A phenylalanine in a surface loop, with an arginine next to it, marks this site on an elongation factor Tu-type domain-containing protein from Candidatus Poseidoniales. Every verdict on binding here comes from a prediction about the interface, and the structures too are computed, not measured.

Target: MNQIILGFSVEPNSEVKESLNQGDDSVTWIGGDIIYHIIDQFEEWKEKTKEDMDAAARENLVYPGKLLYLENHTFRNKGPAIVGMRVLGGRVHLGQRLMKLDGTPVGQVKSLRSRASEDLKEAKQGEEIAVAVMGPTVGRHIEELDEFYVDIPESHVPRLAKVELTELEKEILEDIVRLHRKDDHFWGRRHVG

Starting binder: QPPAFSWRAAYEWWRDLQRKFGLTGPAARERRRRARRERGEDDEDEDLDLEAQDAELERRAQA

In silico complex, binder last:
Amino acid sequence: MNQIILGFSVEPNSEVKESLNQGDDSVTWIGGDIIYHIIDQFEEWKEKTKEDMDAAARENLVYPGKLLYLENHTFRNKGPAIVGMRVLGGRVHLGQRLMKLDGTPVGQVKSLRSRASEDLKEAKQGEEIAVAVMGPTVGRHIEELDEFYVDIPESHVPRLAKVELTELEKEILEDIVRLHRKDDHFWGRRHVG
Amino acid sequence: QPPAFSWRAAYEWWRDLQRKFGLTGPAARERRRRARRERGEDDEDEDLDLEAQDAELERRAQA
């Protein structure tokens, strides 16, 4: 339901009032073309903002994340690998893919657990977690003290520019983008405008 | 104080994962066997390696 946005000025004349009242419209026009233009711009901004937030929620926008594989936290070597990690920055979510700092794919996060053995959907900067990763073998593909990025789908990069990120999240995102652009100079730019 | 990552907690978590995703037992062994054949591999040691890994996790959880 649109809310009435009021510009404070003289009342509209009777012709304008009749026009507005005959429309099923909750907008009160006051003043002139400038006020009407401002109301239109505000309504467009409101609708665009809602659409952006809804789209992010529906697509499960992948935020940047960087993780450290902790020493002495190897509980299973593969099928899945079960290891302890610390989120150095950003966040990690169930189902996301990890890659090494050089871009080499590692595997998919199948499960996350807190230090209190609670199942998690997401872990954020500073948290130490147990991660079940399908794909890698410890000692072959990953090793203690390895660092990883959360791999971000290319189409999500322009949309991440529209959401609020911490300074560290911005740095991690820039690093991920730079890494991908080694092979594709326009990676992450194709959906601008 | 929340517990640190322990072998007991990891073992309990592994048991939950194997139930959730069917990672052990005859059906899981057969799925892995079919996947090896599709890859052209004859590595019967894979199942033994996984079983040894799981036994080691259990042993450490009990210590």
């Amino acid at each position: 339901m649109n809310q009435i946005i009021l510009g404070f000025s003289v009342e509209p004349n009777s012709e304008v009032k009749e026009s507005l009242n005959q429309g099923d419209d909750s907008v009160t026009w006051i003043g002139g073309d400038i006020i009407y233009h401002i109301i239109d711009q505000f309504e467009e901004w409101k609708e665009k903002t809602k659409e952006d937030m809804d789209a992010a929620a529906r697509e499960n926008l992948v935020y940047p994340g960087k993780l450290l594989y902790l020493e002495n936290h190897t509980f299973r070597n593969k099928g899945p690998a079960i290891v302890g990690m610390r989120v150095l920055g950003g966040r990690v979510h169930l189902g996301q893919r990890l890659m090494k700092l050089d871009g080499t794919p590692v595997g998919q996060v199948k499960s996350l657990r807190s230090r209190a053995s609670e199942d998690l959907k997401e872990a954020k900067q500073g948290e130490e977690i147990a991660v079940a990763v399908m794909g890698p073998t410890v000692g072959r593909h990953i090793e203690e003290l390895d660092e990883f990025y959360v791999d971000i789908p290319e189409s999500h990069v322009p949309r991440l520019a529209k959401v609020e990120l911490t300074e560290l999240e911005k740095e991690i995102l820039e690093d991920i983008v730079r890494l991908h652009r080694k092979d594709d100079h326009f990676w992450g730019r194709r959906h601008v405008g | 104080q929340p517990p640190a990552f322990s072998w007991r907690a990891a073992y309990e978590w592994w048991r939950d994962l194997q139930r959730k995703f069917g990672l052990t037992g005859p059906a899981a062994r057969e799925r892995r066997r079919r996947a090896r054949r599709e890859r052209g591999e004859d590595d019967e040691d894979e199942d033994l390696d996984l079983e040894a890994q799981d036994a080691e996790l259990e042993r450490r959880a009990q210590a």

The binder has three helices and 63 residues, and every target residue named here is numbered 70 or above. Binder F5, W7 and A10 gather around the target's F75, W13 lies against the strands bearing I82 and A130, and helix 3 meets the loop from R76 to K78. Each design alters the incumbent, the best binder so far.

## Design 1: P3W, A9H, D54Y, L57Y

Binder D54 forms a salt bridge with target R76, while P3, A9 and L57 only graze R115, S117 and F75, respectively. Replacing all four with aromatic residues is predicted to weaken binding. No reliable pose emerges, so the missing charge pair is only a possible cause.

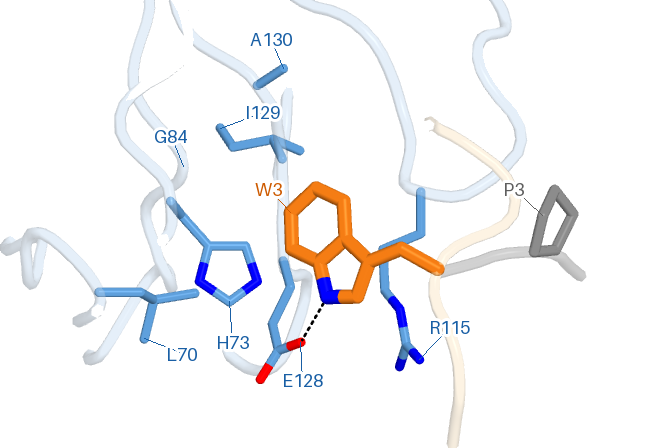
P3W is shown near target H73, R115 and E128, with the old side chain gray, the new one orange and target residues blue. These views use one predicted model apiece and draw its polar contacts as dashes; the discussion ignores those that don't recur across predictions.

## Design 2: A4Q, L17Y, E46H, D54N

L17 rests on I82 and D54 pairs with R76; A4 brushes R115, and E46 brushes K78. By the model, this design is less likely to bind. Its placement is uncertain, but asparagine cannot supply the charge that aspartate offers R76.

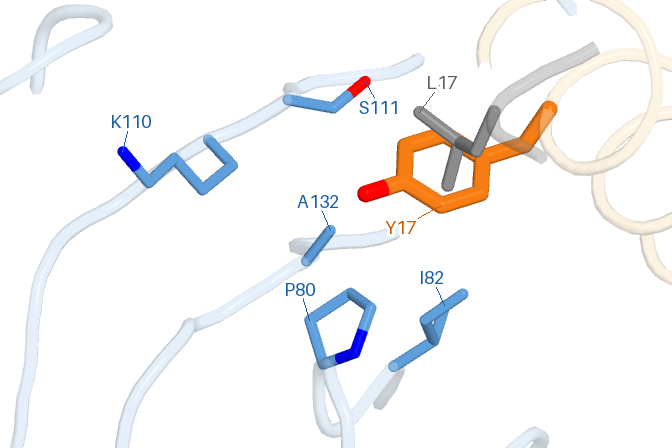
L17Y is shown with target P80, I82 and A132.

## Design 3: F21Y, A35R, Q53A, Q62L

Q53 lies against R76 and N77 and hydrogen-bonds to the backbone of N77 and K78. F21 skims K110, while A35 and Q62 have no steady partner. Predicted binding is about unchanged, and the incumbent stays. Without a dependable pose, the tolerance of alanine at 53 goes unexplained.

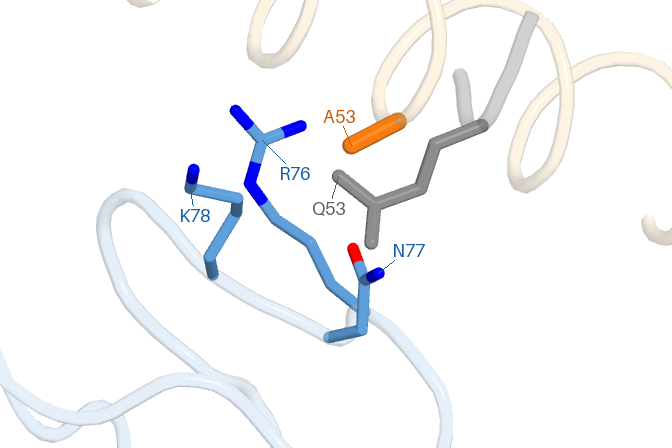
Q53A is shown beside target R76, N77 and K78.

## Design 4: P3D, L23P, L50I, Q53H

In helix 3, L50 leans on K78 and Q53 holds the same loop. P3 lightly touches R115, as L23 does G79 and P80. The changes are predicted to impair binding. The model cannot place this binder confidently, leaving the cause open.

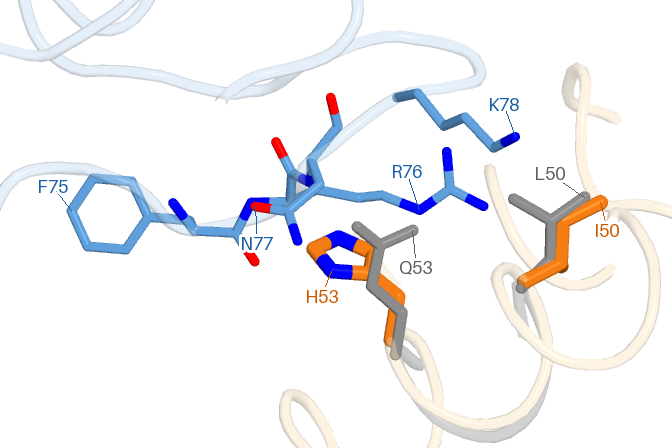
Q53H and L50I are laid onto the earlier pose, by target F75 to K78.

## Design 5: P3L, A4Q, E12R, D54N

P3 and A4 graze R115, E12 grazes R113, and D54 pairs with R76. The result is less likely to bind, by the model. No pose is trustworthy, though removing two acids and adding an arginine plausibly suits this arginine-rich surface poorly.

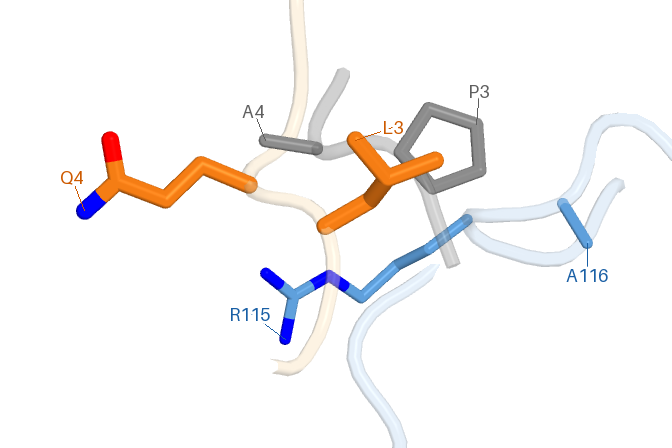
P3L and A4Q are shown near target R115 and A116.

## Design 6: Y11L, W13F

In helix 1, Y11 has no steady target contact, whereas W13 covers I82, S111 to R113 and A130 to A132, with a hydrogen bond to S111. The pair is predicted to strengthen binding greatly, and this design becomes the incumbent.

F13 keeps most of the patch, giving up L112 and the hydrogen bond, and binder L17 now reaches A132. The smaller ring may let the helix settle better against the strands, although its effect cannot be separated from that of Y11L.

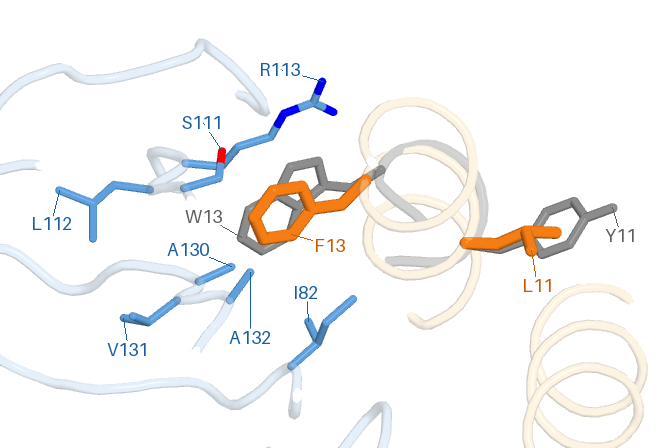
W13F and Y11L are shown with target I82, S111 to R113 and A130 to A132.

## Design 7: A4V, W7V, D49E

In the incumbent, A4 touches H73 and forms a backbone hydrogen bond to it, W7 rests on F75, and D49 pairs with K78. These changes are predicted to improve binding, and all are carried forward.

V4 adds contacts with R115 and E128, E49 keeps the salt bridge, and V7 merely grazes F75. Binder F5 gains a backbone hydrogen bond to H73, L57 meets F75, and R60 bonds to the backbone of T74, though L17 leaves A132. Less bulk at 7 perhaps lets these neighbors close around the target loop.

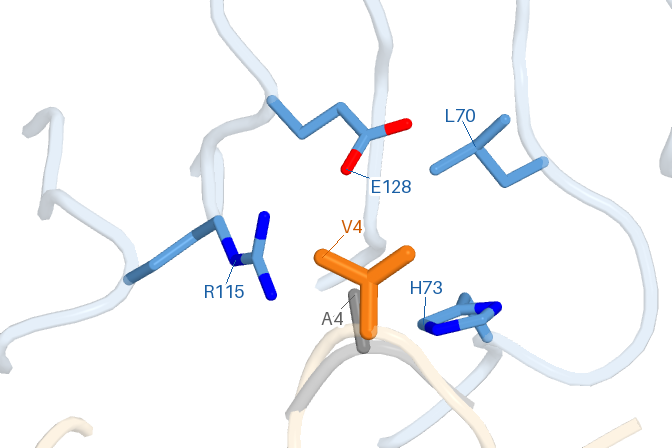
A4V is shown among target L70, H73, R115 and E128.

## Design 8: W14A, Q53Y

W14 spans R76, P80 and I82, while Q53 touches R76 and bonds to the backbone of N77 and K78. By the model, this design is far less likely to bind. A14 scarcely reaches I82, Y53 meets N77 and K78 without hydrogen bonds, and binder F5 loses H73. Lost packing and lost polar anchoring probably both contribute.

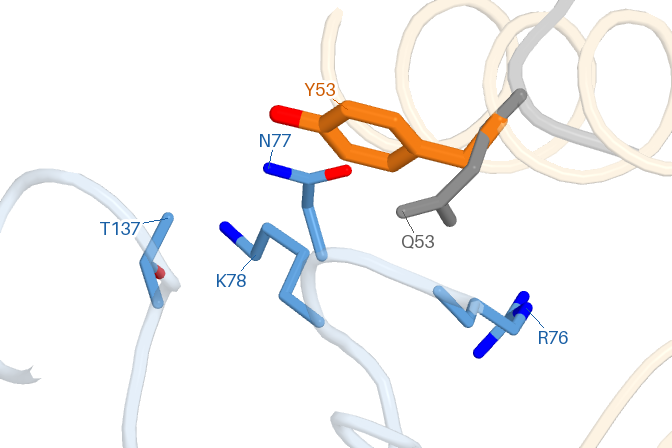
Q53Y is shown with target R76, N77 and K78.

## Design 9: E12W, D16Q

Both acids lie near R113: E12 brushes it, and D16 presses against it in a salt bridge. Replacing them is predicted to weaken binding. W12 finds no steady partner and Q16 makes only a hydrogen bond, which suggests that R113 prefers a countercharge.

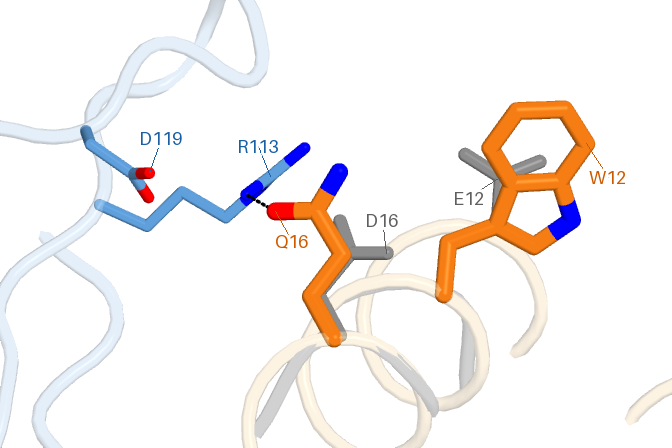
D16Q and E12W are shown near target R113 and D119.

## Design 10: F21I, L50A, Q53E, L57V

F21, L50 and L57 rest on K110, K78 and F75, respectively, and Q53 bonds to the loop backbone. The changes are predicted to impair binding severely. There is no reliable pose, but three nonpolar side chains shrink, and glutamate lacks glutamine's hydrogen-bond donor; either could matter.

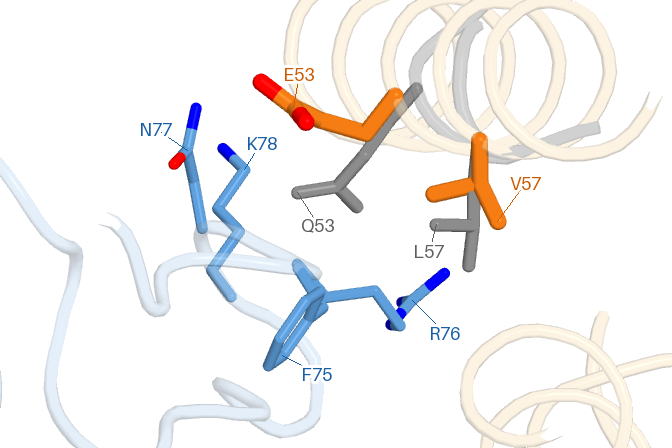
Q53E and L57V are laid onto the earlier pose, beside target F75 to K78.

## Design 11: P3S, L23V, Q53S

P3 sits against H73, L23 skims P80, and Q53 bonds to both N77 and K78. This design is much less likely to bind, by the model. S3 hydrogen-bonds to H73 while binder F5 loses its own bond there, V23 grazes G79, and S53 bonds only to N77. Serine may be too short to span the loop, and binder K20 now approaches R113, a possible repulsion.

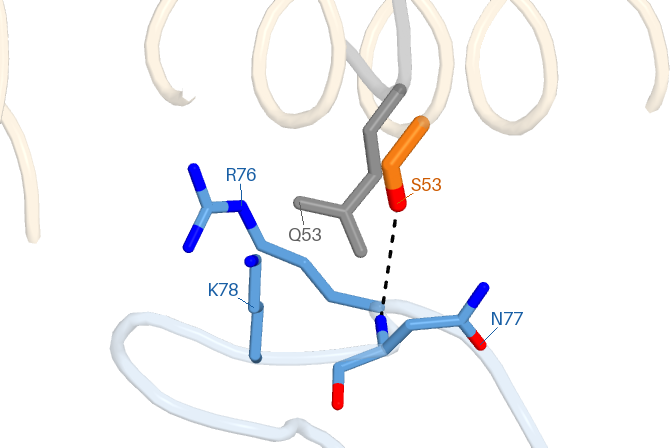
Q53S is shown against target R76, N77 and K78.

## Design 12: F13E, L17F, D54Y

F13 covers the strand patch, L17 touches I82, and D54 pairs with R76. Changing them is predicted to weaken binding sharply. The pose is unresolved, but a charge on a largely nonpolar patch and a forfeited salt bridge are both plausible costs.

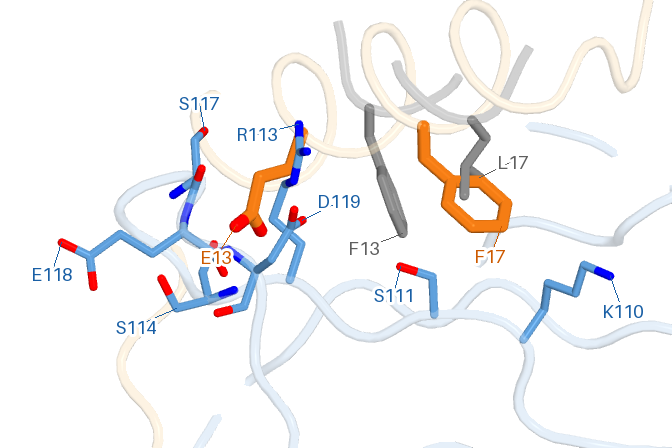
F13E and L17F are laid onto the earlier pose, with target K110, S111 and R113.

## Design 13: Q18N, F21Y, T24S, E38A

Of these four, only F21 steadily touches the target, at K110. The design is more likely to bind, by the model, and becomes the incumbent. Y21 stays on K110, V7 settles onto F75, and W14 leaves P80. These small shifts do not clearly explain the gain, and no single change can claim it.

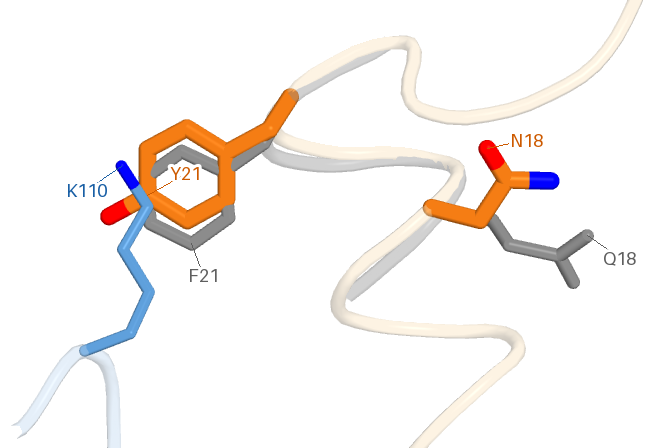
F21Y and Q18N are shown with target K110.

## Design 14: S6D, V7L

At the start of helix 1, V7 rests on F75, which the preceding S6 brushes. The pair is predicted to impair binding. L7 keeps F75 and D6 has no steady contact. Binder P2 and P3 gain backbone hydrogen bonds to R115, but F5 loses S114, R115 and E128, apparently a poor exchange.

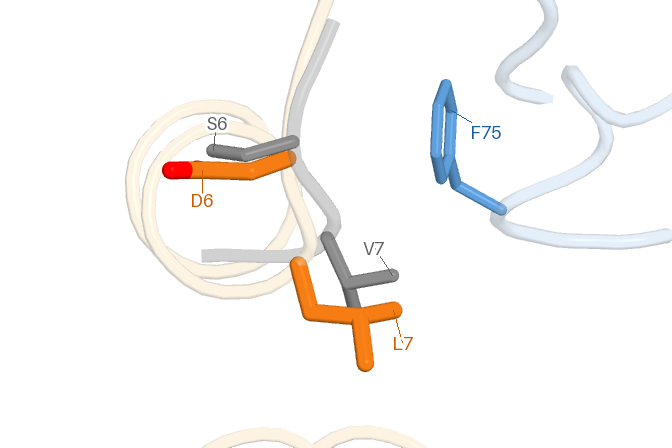
V7L and S6D are shown beside target F75.

## Design 15: V4I, A10T, L50N

V4 contacts H73, R115 and E128, A10 meets F75, and L50 lies on K78. By the model, binding becomes far less likely. T10 keeps F75, and I4 spreads onto F75, I129 and A130, while binder F5 loses H73, S114 and E128. N50 only skims R76 and K78. The larger residues may crowd F5, and asparagine probably covers the lysine's carbon chain poorly.

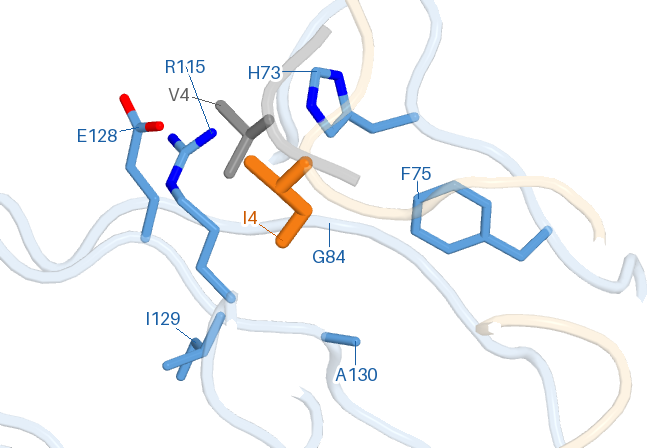
V4I is shown among target H73, F75, R115 and E128 to A130.

## Design 16: F13W, W14F

F13 lies on I82, S111, R113, A130 and A132, and W14 on R76 and I82. Swapping the rings is predicted to weaken binding greatly. W13 regains L112, V131 and the S111 hydrogen bond, and F14 keeps both partners, though D16 packs less against R113. The contacts hardly explain so large a loss, but it agrees with design 6 in suggesting that phenylalanine fits position 13 better.

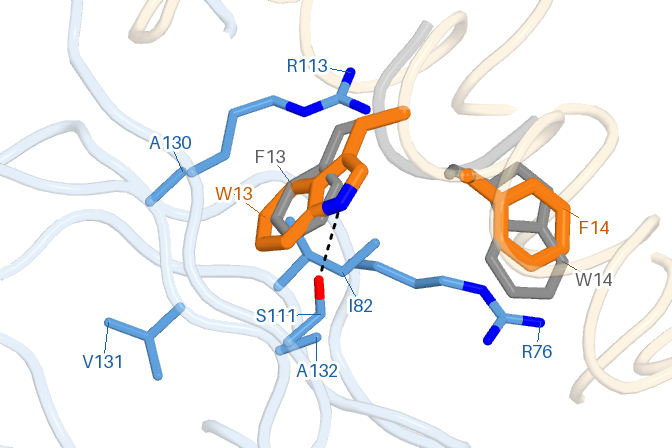
F13W and W14F are shown with target R76, I82, S111, R113 and A130 to A132.

## Design 17: V7I, L50W, D54Y

V7 touches F75, L50 lies on K78, and D54 pairs with R76. The changes are predicted to impair binding. W50 reaches R76 and G79 and bonds to the K78 backbone, but I7 and Y54 have no steady partners. Binder Q53 and R60 lose their bonds to K78 and T74, respectively, so the bulkier helix 3 may sit less well on the loop.

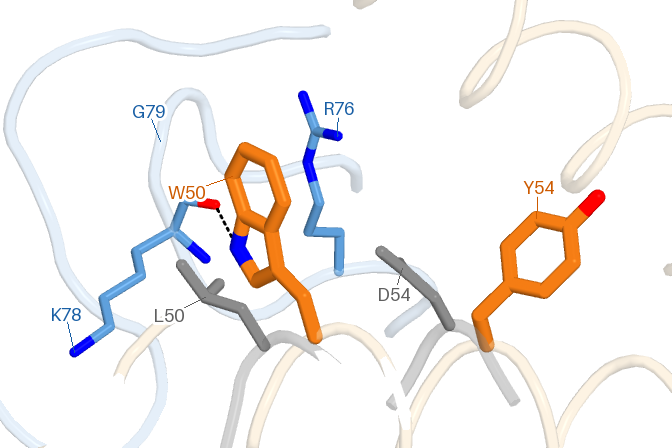
L50W and D54Y are shown by target R76, K78 and G79, with the old binder laid onto the new pose.

## What the predictions favor

Design 13 is the best overall and is predicted to bind far better than the start. It carries A4V, W7V, Y11L, W13F, Q18N, F21Y, T24S, E38A and D49E.

Final binder: QPPVFSVRAALEFWRDLNRKYGLSGPAARERRRRARRARGEDDEDEDLELEAQDAELERRAQA

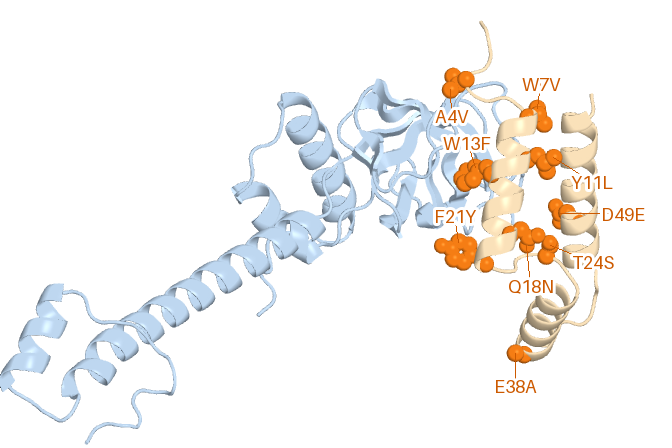
The final complex is shown with the target pale blue, the binder pale orange and side chains that differ from the start as orange spheres.

Because changes always come in groups, preferences at single positions are inferences. The predictions favor nonpolar side chains of well-matched size. Around target H73 and F75, these are valine at binder positions 4 and 7, phenylalanine at 5, alanine at 10 and leucine at 57, supported by backbone hydrogen bonds from 4 and 5. Phenylalanine at 13 covers the strands, tryptophan at 14 spans R76 and I82, and an aromatic ring at 21 meets K110.

Around this core, the model favors acids at 16, 49 and 54, facing target R113, K78 and R76. Leucine at 50 lies along K78, while glutamine at 53 and arginine at 60 bond to the loop backbone, although one early design tolerates alanine at 53.

By these predictions, the things to avoid are removing the acids at 16 and 54, charging or enlarging position 13, shrinking 14, and adding bulk that displaces F5, even when that bulk makes new contacts of its own.